An asparagine in a loop of the target, a JAB domain-containing protein from Gammaproteobacteria, hydrogen-bonds to the backbone of the fourth helix of a 77-residue minibinder. The binder's tail then runs across a largely hydrophobic surface nearby.

Target sequence: MTVQKSLKSSNQMTPVQFTSQSLDGLSVYFSEKAVNQLHHYKQTGSKNEAGGFLFGEIQSGGVTIQVVSTPSKADKRSRYGFSWNKHEANKTIQENFKKGLHYLGDWHTHPCSQPIPSLDDTQAIRSTFLDSKHQLNYFIMLILGTKGIEQSYLALTDGKKEYRFDVK

Starting binder: MTPEELFNPKNPAYRRLLEAIAEEAERRGRDLSREEKAEIGVRVAREQGYSEEEIAIVAKFAALAGAPPLKPQEILN

Here is the predicted structure of the unmutated complex.
């Protein structure tokens, strides 16, 4: 029974689902493992910004983020910025690909309860979508707030606009 | 075939679908639209012997999510 669910908590270890009225029929799920990884990095107190990549699978019911990458020692972190090391990022993408998991987007943190993307955030994920060779229709941007993933910002971009997703 | 089997990278029929999309993008010298990917997905799924129900599932996801890459992506920016 040590794996029993947390009593009375709707935001504990269960998978999280996001949907959008703009993209009807497409769900984004976060596995329990991915949520746990992300919540370790909530930018509370004086913590520096964290970020990484979203890795997952395309399934009949939507896209499932199974794991995330987390900051490495080679990454640069400050209170208001996160910059990954390109060599380590691409190495991590290759490692996850061997496990059958695909790069599907990025995550980073804001030190507030209900984050909103900056113009730089939006431009960065659009640029990654447009400049990478792929056949995905969207990349995902998750901005993790201090209250956890259910209060966070999630959007998908096709390189031209963002489609906001909300927790179901 | 279950939805999990339909999207399993080890499924040869699914791999053929992903290959067809990648080949067409290469042949056209550009990324494909979601409509183009959906058309290819339906055509190849039918050629692979999928039922009409399975084809509808494939078409829906090709139109919405697109196709995962057959090689590791590189982040250029």
């Amino acid at each position: 029974m040590t794996v029993q669910k947390s009593l009375k908590s709707s935001n504990q270890m269960t998978p999280v689902q996001f949907t959008s009225q703009s993209l009807d029929g497409l769900s984004v799920y976060f596995s329990e493992k991915a949520v746990n990884q992300l919540h370790h990095y909530k930018q509370t107190g004086s913590k520096n910004e964290a970020g990484g990549f979203l890795f997952g699978e395309i399934q009949s019911g939507g896209v499932t983020i199974q794991v995330v990458s987390t900051p490495s020692k080679a990454d640069k972190r400050s209170r208001y910025g996160f910059s990954w090391n390109k060599h380590e990022a691409n190495k991590t993408i290759q490692e996850n690909f061997k496990k059958g998991l695909h790069y599907l987007g990025d995550w980073h943190t804001h030190p507030c309860s209900q984050p909103i993307p900056s113009l730089d955030d939006t431009q960065a994920i659009r640029s990654t979508f447009l400049d990478s060779k792929h056949q995905l229709n969207y990349f995902i941007m998750l901005i993790l707030g201090t209250k956890g993933i259910e209060q966070s910002y999630l959007a998908l971009t096709d390189g031209k606009k963002e489609y906001r997703f909300d927790v179901k | 075939m279950t939805p999990e089997e339909l999207f399993n990278p080890k499924n040869p029929a699914y791999r053929r679908l992903l290959e067809a999309i990648a080949e067409e993008a290469e042949r056209r010298g550009r990324d494909l639209s979601r409509e183009e990917k959906a058309e290819i997905g339906v055509r190849v799924a039918r050629e692979q012997g999928y039922s009409e129900e399975e084809i509808a599932i494939v078409a829906k996801f090709a139109a919405l999510a697109g196709a995962p890459p057959l090689k590791p992506q590189e982040i250029l920016n």

All structures and binding outcomes here are computed, and none has been measured. Each candidate alters the working design, the best binder so far.

True or false: K37S, in the binder's third helix, is predicted to bind less tightly than the starting design.

Prediction: True, it binds less tightly. Lys37 lies against target Gln135 and hydrogen-bonds to its backbone and to Asn137, the loop asparagine. Serine is probably too short to reach them, though the candidate cannot be placed reliably on the target.

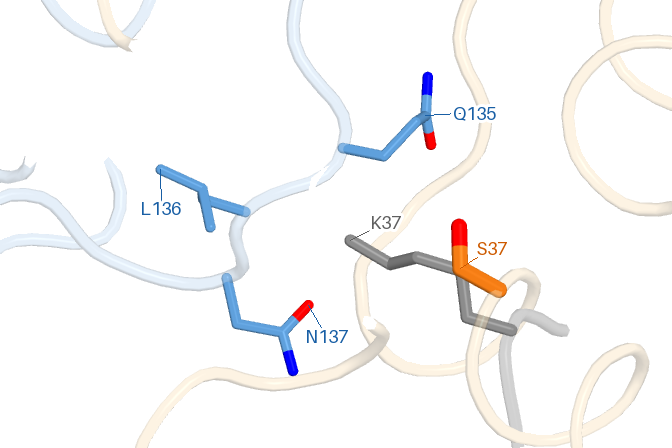
K37S laid onto the earlier pose, with the old side chain gray, the new one orange, and target Gln135, Leu136 and Asn137 blue. Dashes in these pictures mark polar contacts in a single prediction; only those that persist from model to model count as bonds in the text.

Is L32M, in the loop before that helix, expected to make the binder stick better?

Prediction: No, binding stays roughly where it was. Leu32's backbone hydrogen bond to target Gln135 gives way to a glancing contact. New packing elsewhere, including binder Arg34 against target Asn137, may compensate. Leucine stays.

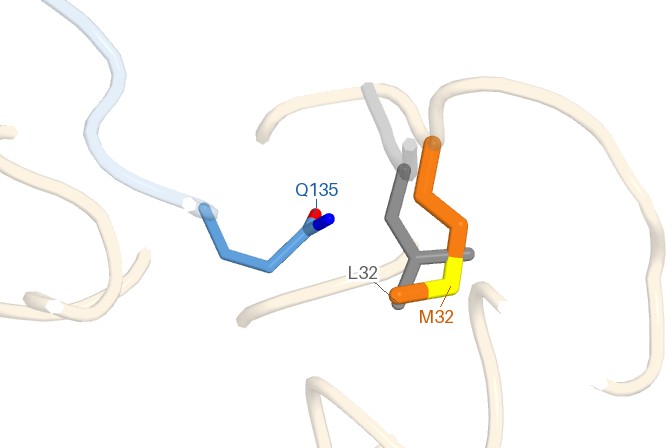
L32M beside target Gln135.

State whether I75S, in the tail, is predicted to be favourable or unfavourable for binding.

Prediction: Unfavourable. Ile75 rests against target Phe53, Ile93 and Tyr103, and its backbone hydrogen-bonds to Asn90. Small, polar serine probably leaves this hydrophobic patch uncovered, but its placement is uncertain.

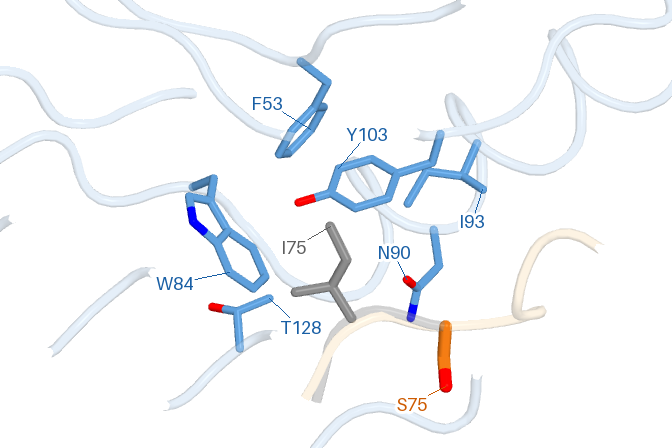
I75S among target Phe53, Trp84, Ile93 and Tyr103.

True or false: the tail change P72Y weakens modelled binding.

Prediction: True, it binds less tightly. Pro72 sits against Gln94 and Phe97 on a target helix. No dependable arrangement emerges with tyrosine, suggesting that proline's compact, rigid ring suits this spot.

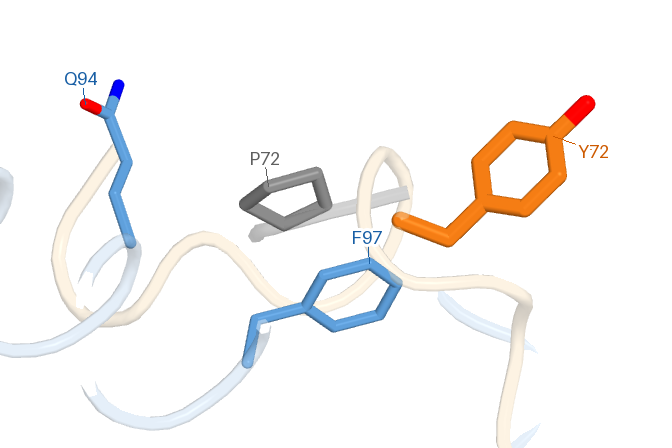
P72Y laid onto the earlier pose, beside target Gln94 and Phe97.

Does I75Y improve the binder's predicted hold?

Prediction: No, it makes binding worse, and the candidate's position is unreliable. Tyrosine may be too bulky for the space Ile75 occupies beside target Phe53, Ile93 and Tyr103. Taken with serine, this suggests a preference for a medium-sized hydrophobic side chain.

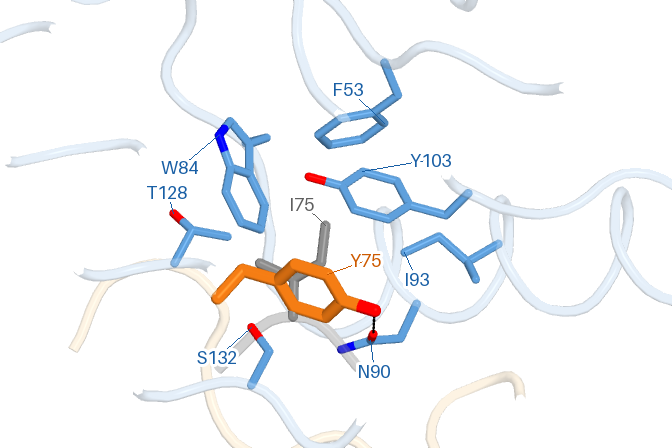
I75Y among target Phe53, Trp84, Ile93 and Tyr103.

Is A62F, in the fourth helix, favourable or unfavourable for computed binding?

Prediction: Favourable, by a large margin, and it enters the working design. Either residue makes only a backbone hydrogen bond to target Asn137. Elsewhere, binder Arg34 gains packing against Asn137, and binder Ile75 against target Trp84. The benefit may be indirect, since the ring has no target contact to explain it.

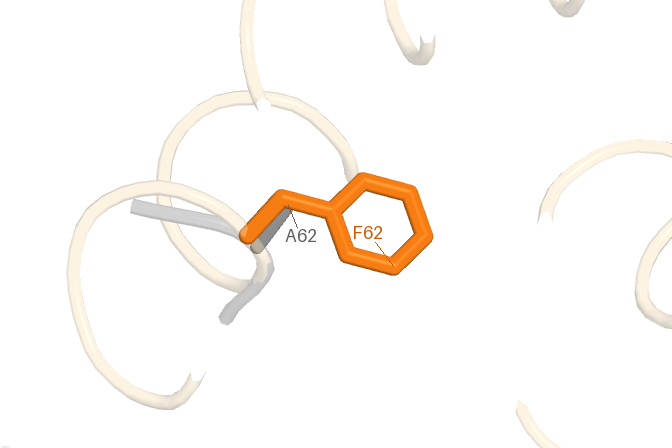
A62F, with no target residue near enough to draw.

True or false: P68M, early in the tail, is expected to bind less tightly than the working design.

Prediction: False; it binds more tightly and is kept. The side chain's contact shifts from target Ile58 to His102. Farther along, binder Gln73 meets target His134, and binder Glu74 forms a backbone hydrogen bond with target Lys133, although some contacts with target Gln135 go. Flexible methionine may let the tail settle better.

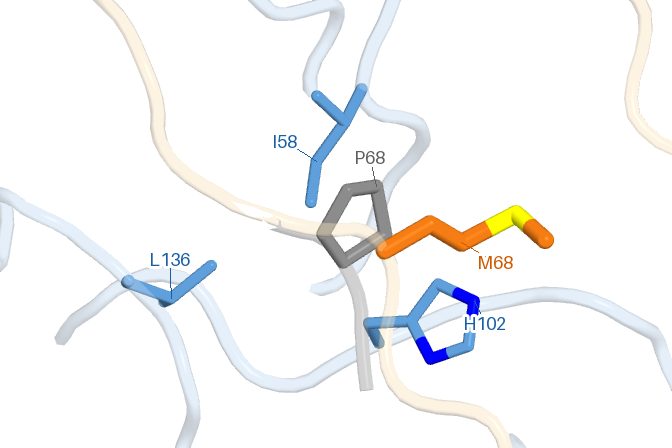
P68M beside target Ile58, His102 and Leu136.

Would R34P in the third helix, together with I75L, be expected to strengthen binding?

Prediction: No, the pair makes binding far worse. Pro34 touches target Asn137, as arginine does. Leu75 retains target Asn90, Ile93 and Tyr103, and trades Phe139 for Phe53 and Trp84. Binder Asp31 and Gln73 lose contacts with target His134. This candidate alone cannot show which change is responsible.

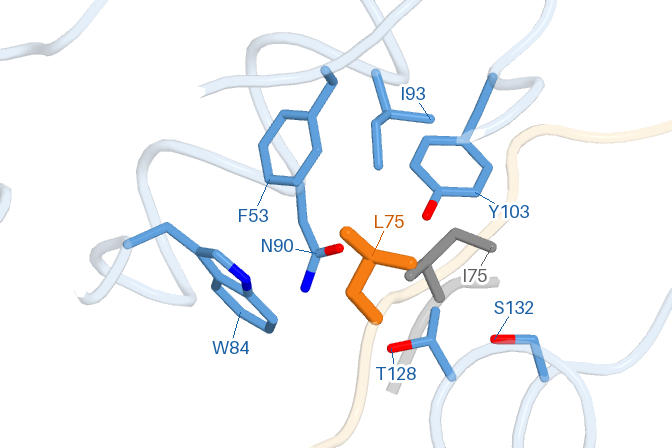
I75L among target Phe53, Trp84, Ile93 and Tyr103.

State whether D31R, in the loop before the third helix, helps or harms predicted binding.

Prediction: Neither; it looks neutral. Asp31 touches target Lys133 and hydrogen-bonds to His134 and Gln135. The longer arginine reaches the backbone of target Phe129 and Ser132, but the tail loses contacts with Lys133 and His134, perhaps cancelling the gain. The working design is unchanged.

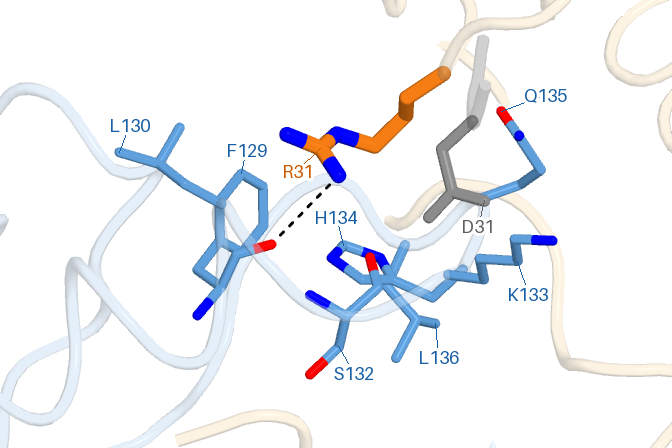
D31R beside target Phe129, Ser132, His134 and Gln135.

True or false: E74V, in the tail, lowers predicted affinity.

Prediction: True, it binds far less tightly. Glu74 makes a backbone hydrogen bond with target Lys133, whereas the valine candidate has no trustworthy placement. Branched valine might disturb this particular tail conformation, but the contacts do not establish why.

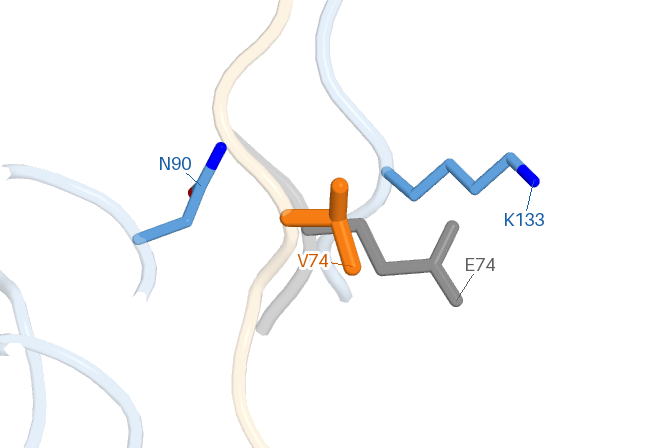
E74V beside target Asn90 and Lys133.

Does A65V, in the fourth helix, make the modelled binder stick better?

Prediction: No, it makes binding much worse. Ala65 only brushes target Leu26, Ile58 and Asn137, while valine presses against target Ile58 and Val63 and makes a backbone hydrogen bond with Asn137. However, binder Phe61 loses packing with target Gln59, and binder Gln73 with target Tyr103 and His134. In this setting, the added bulk may displace other contacts.

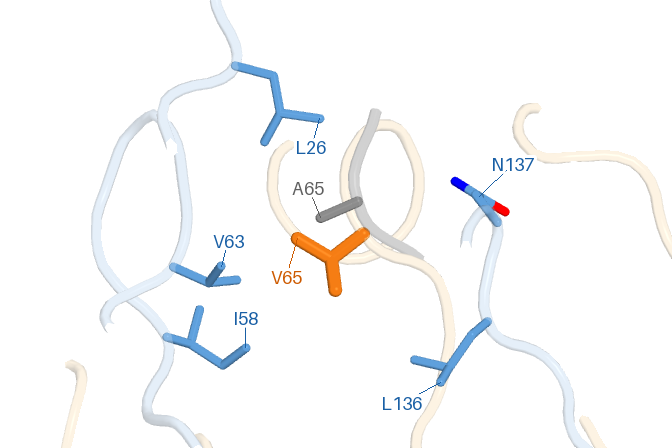
A65V among target Leu26, Ile58, Val63 and Asn137.

State whether R34P alone is favourable or unfavourable for predicted binding.

Prediction: Strongly unfavourable. Contact with target Asn137 survives, but the tail loses backbone hydrogen bonds to target Ser132 and Lys133. Proline may alter the third helix, and it removes a long, charged side chain. This change could account for the earlier pair's result, leaving I75L unresolved.

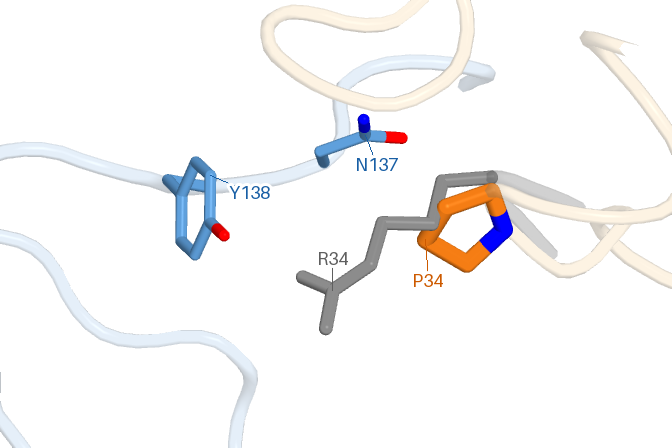
R34P beside target Asn137 and Tyr138.

True or false: the tail change P69H loosens computed binding.

Prediction: True, and greatly so. Pro69 leans on target His102, and the histidine candidate cannot be positioned with confidence. Proline's rigidity may be what guides the tail along the target here.

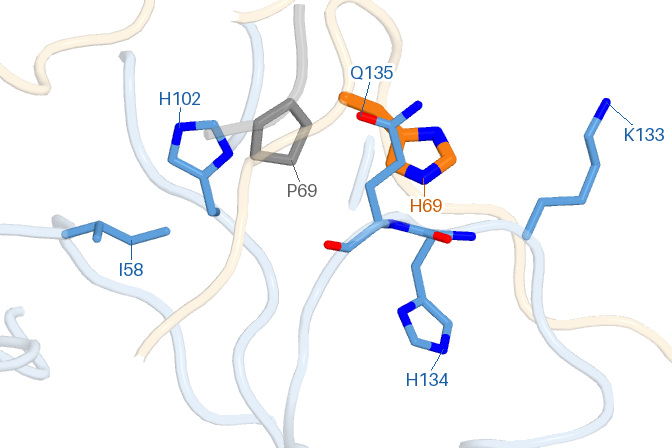
P69H near target Ile58, His102 and His134.

Are Q73H and L76N, both in the tail, expected to improve binding together?

Prediction: No, they make it far worse. His73 still touches target Tyr103 and His134 and adds Leu136, but lacks glutamine's hydrogen bonds to the target backbone. Asn76 stays against target Asp131 and bonds to its backbone, replacing Leu76's backbone bond to target Ser132. The lost bonds may matter, but neither change is tested alone.

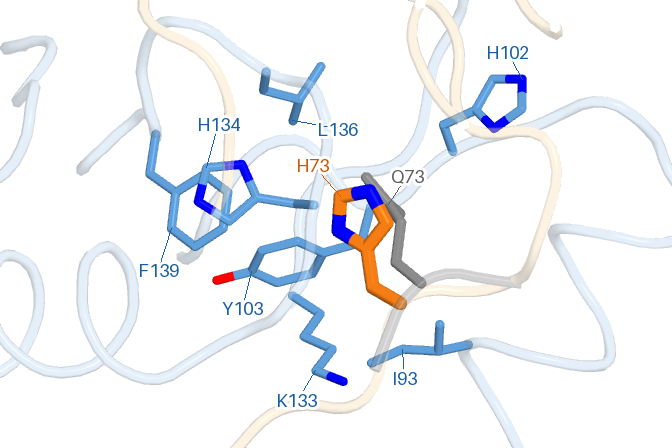
Q73H among target Tyr103, His134 and Leu136.

State whether combining D31R and A65V is predicted to be favourable or unfavourable.

Prediction: Favourable, and both join the working design. Arg31 hydrogen-bonds to the backbone of target Phe129, Ser132 and His134. Val65 gains a backbone bond to target Asn137 and lies against Gly62 and Val63, rather than Ile58 and Val63 as it does alone. Separately, D31R is neutral and A65V very harmful, so the gain belongs to the combination, perhaps through a slightly different seating.

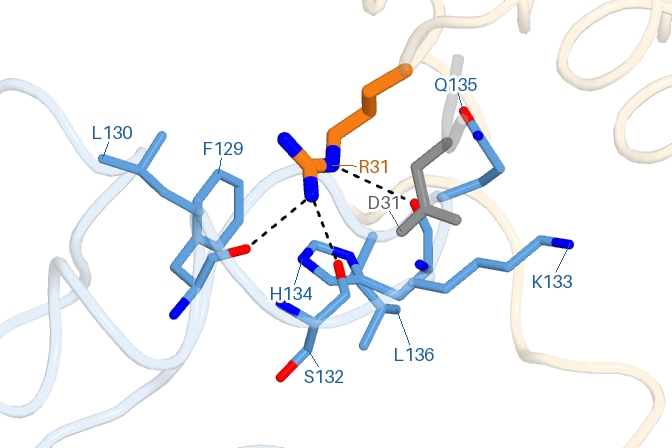
D31R beside target Phe129, Leu130, Ser132 and His134.

True or false: E74V, made in this working design, weakens predicted binding.

Prediction: False; it binds more tightly, and the change is kept. Here Glu74 already lacks its backbone bond to target Lys133 and merely grazes Asn90 and Ser132, so there may be less to disrupt than before. Valine's contacts are also faint and do not explain the gain. Elsewhere, binder Phe7 and Phe61 meet target Ser60, and binder Arg34 meets target Asn137.

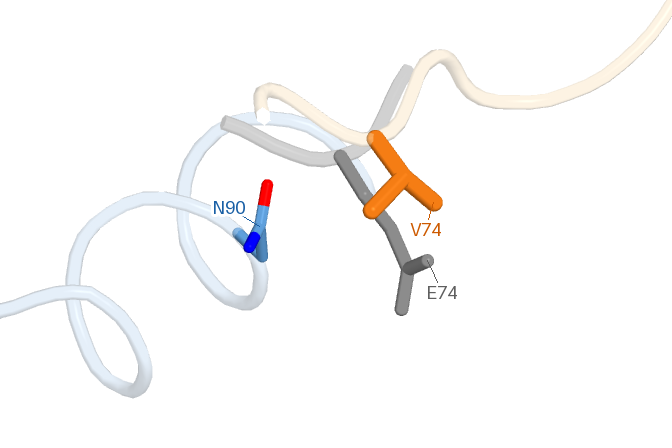
E74V beside target Asn90.

Do the loop change L32Y and the tail change L70A together improve modelled binding?

Prediction: No, they make it much worse. Tyr32 keeps the backbone bond to target Gln135, and Ala70, like leucine, only skims target Phe97. Binder Ile21 and Lys37 lose packing against Gln135, and binder Arg31 against target Phe129. The hold on that region may be disturbed, but neither change can be singled out.

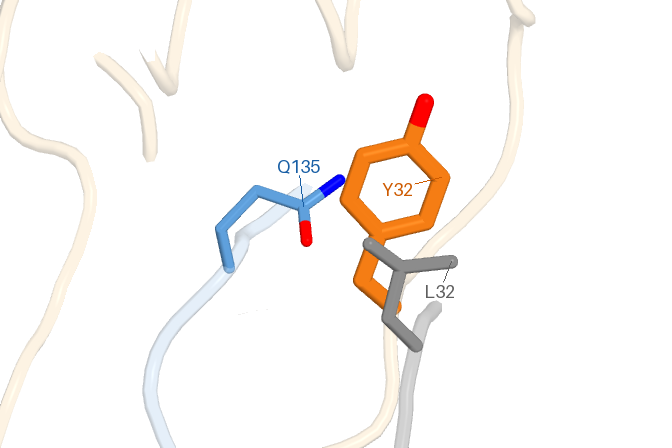
L32Y beside target Gln135.

The best design overall carries D31R, A62F, A65V, P68M and E74V. It is predicted to bind far better than the start, with a confidently modelled interface.

Final binder: MTPEELFNPKNPAYRRLLEAIAEEAERRGRRLSREEKAEIGVRVAREQGYSEEEIAIVAKFFALVGAMPLKPQVILN

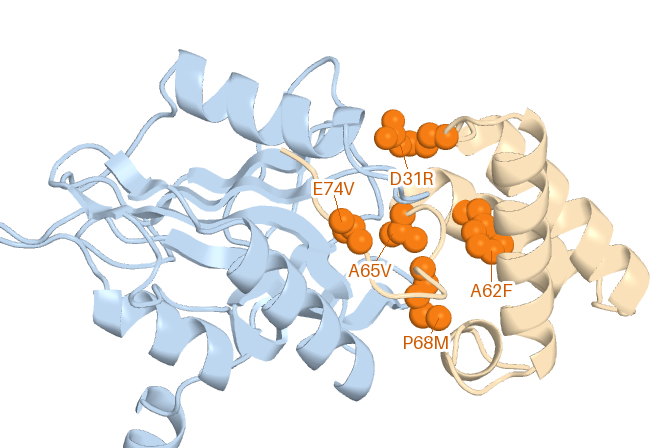
The final complex, with the target pale blue, the binder pale orange and the side chains that differ from the start as orange spheres.

The predictions favour a binder that hydrogen-bonds along the target loop containing Gln135 and Asn137. The backbone of binder residues 62 to 65 engages Asn137, while long polar side chains, Lys37, Arg34 and Arg31, reach the loop and the helix before it. Phenylalanine is preferred at binder position 62, apparently indirectly, and valine at 65 helps only alongside Arg31.

In the tail, the predictions favour flexible, hydrophobic Met68 against target Ile58 and His102, rigid prolines at 69 and 72, and medium-sized, hydrophobic Ile75 against target Trp84, Ile93 and Tyr103. Binder Gln73 probably contributes by bonding to the backbone of Tyr103. They disfavour serine at binder position 37, proline at 34, and serine or tyrosine at 75. Valine at 74 helps only once Arg31 and Val65 are present, so each change is best judged in the design that will carry it.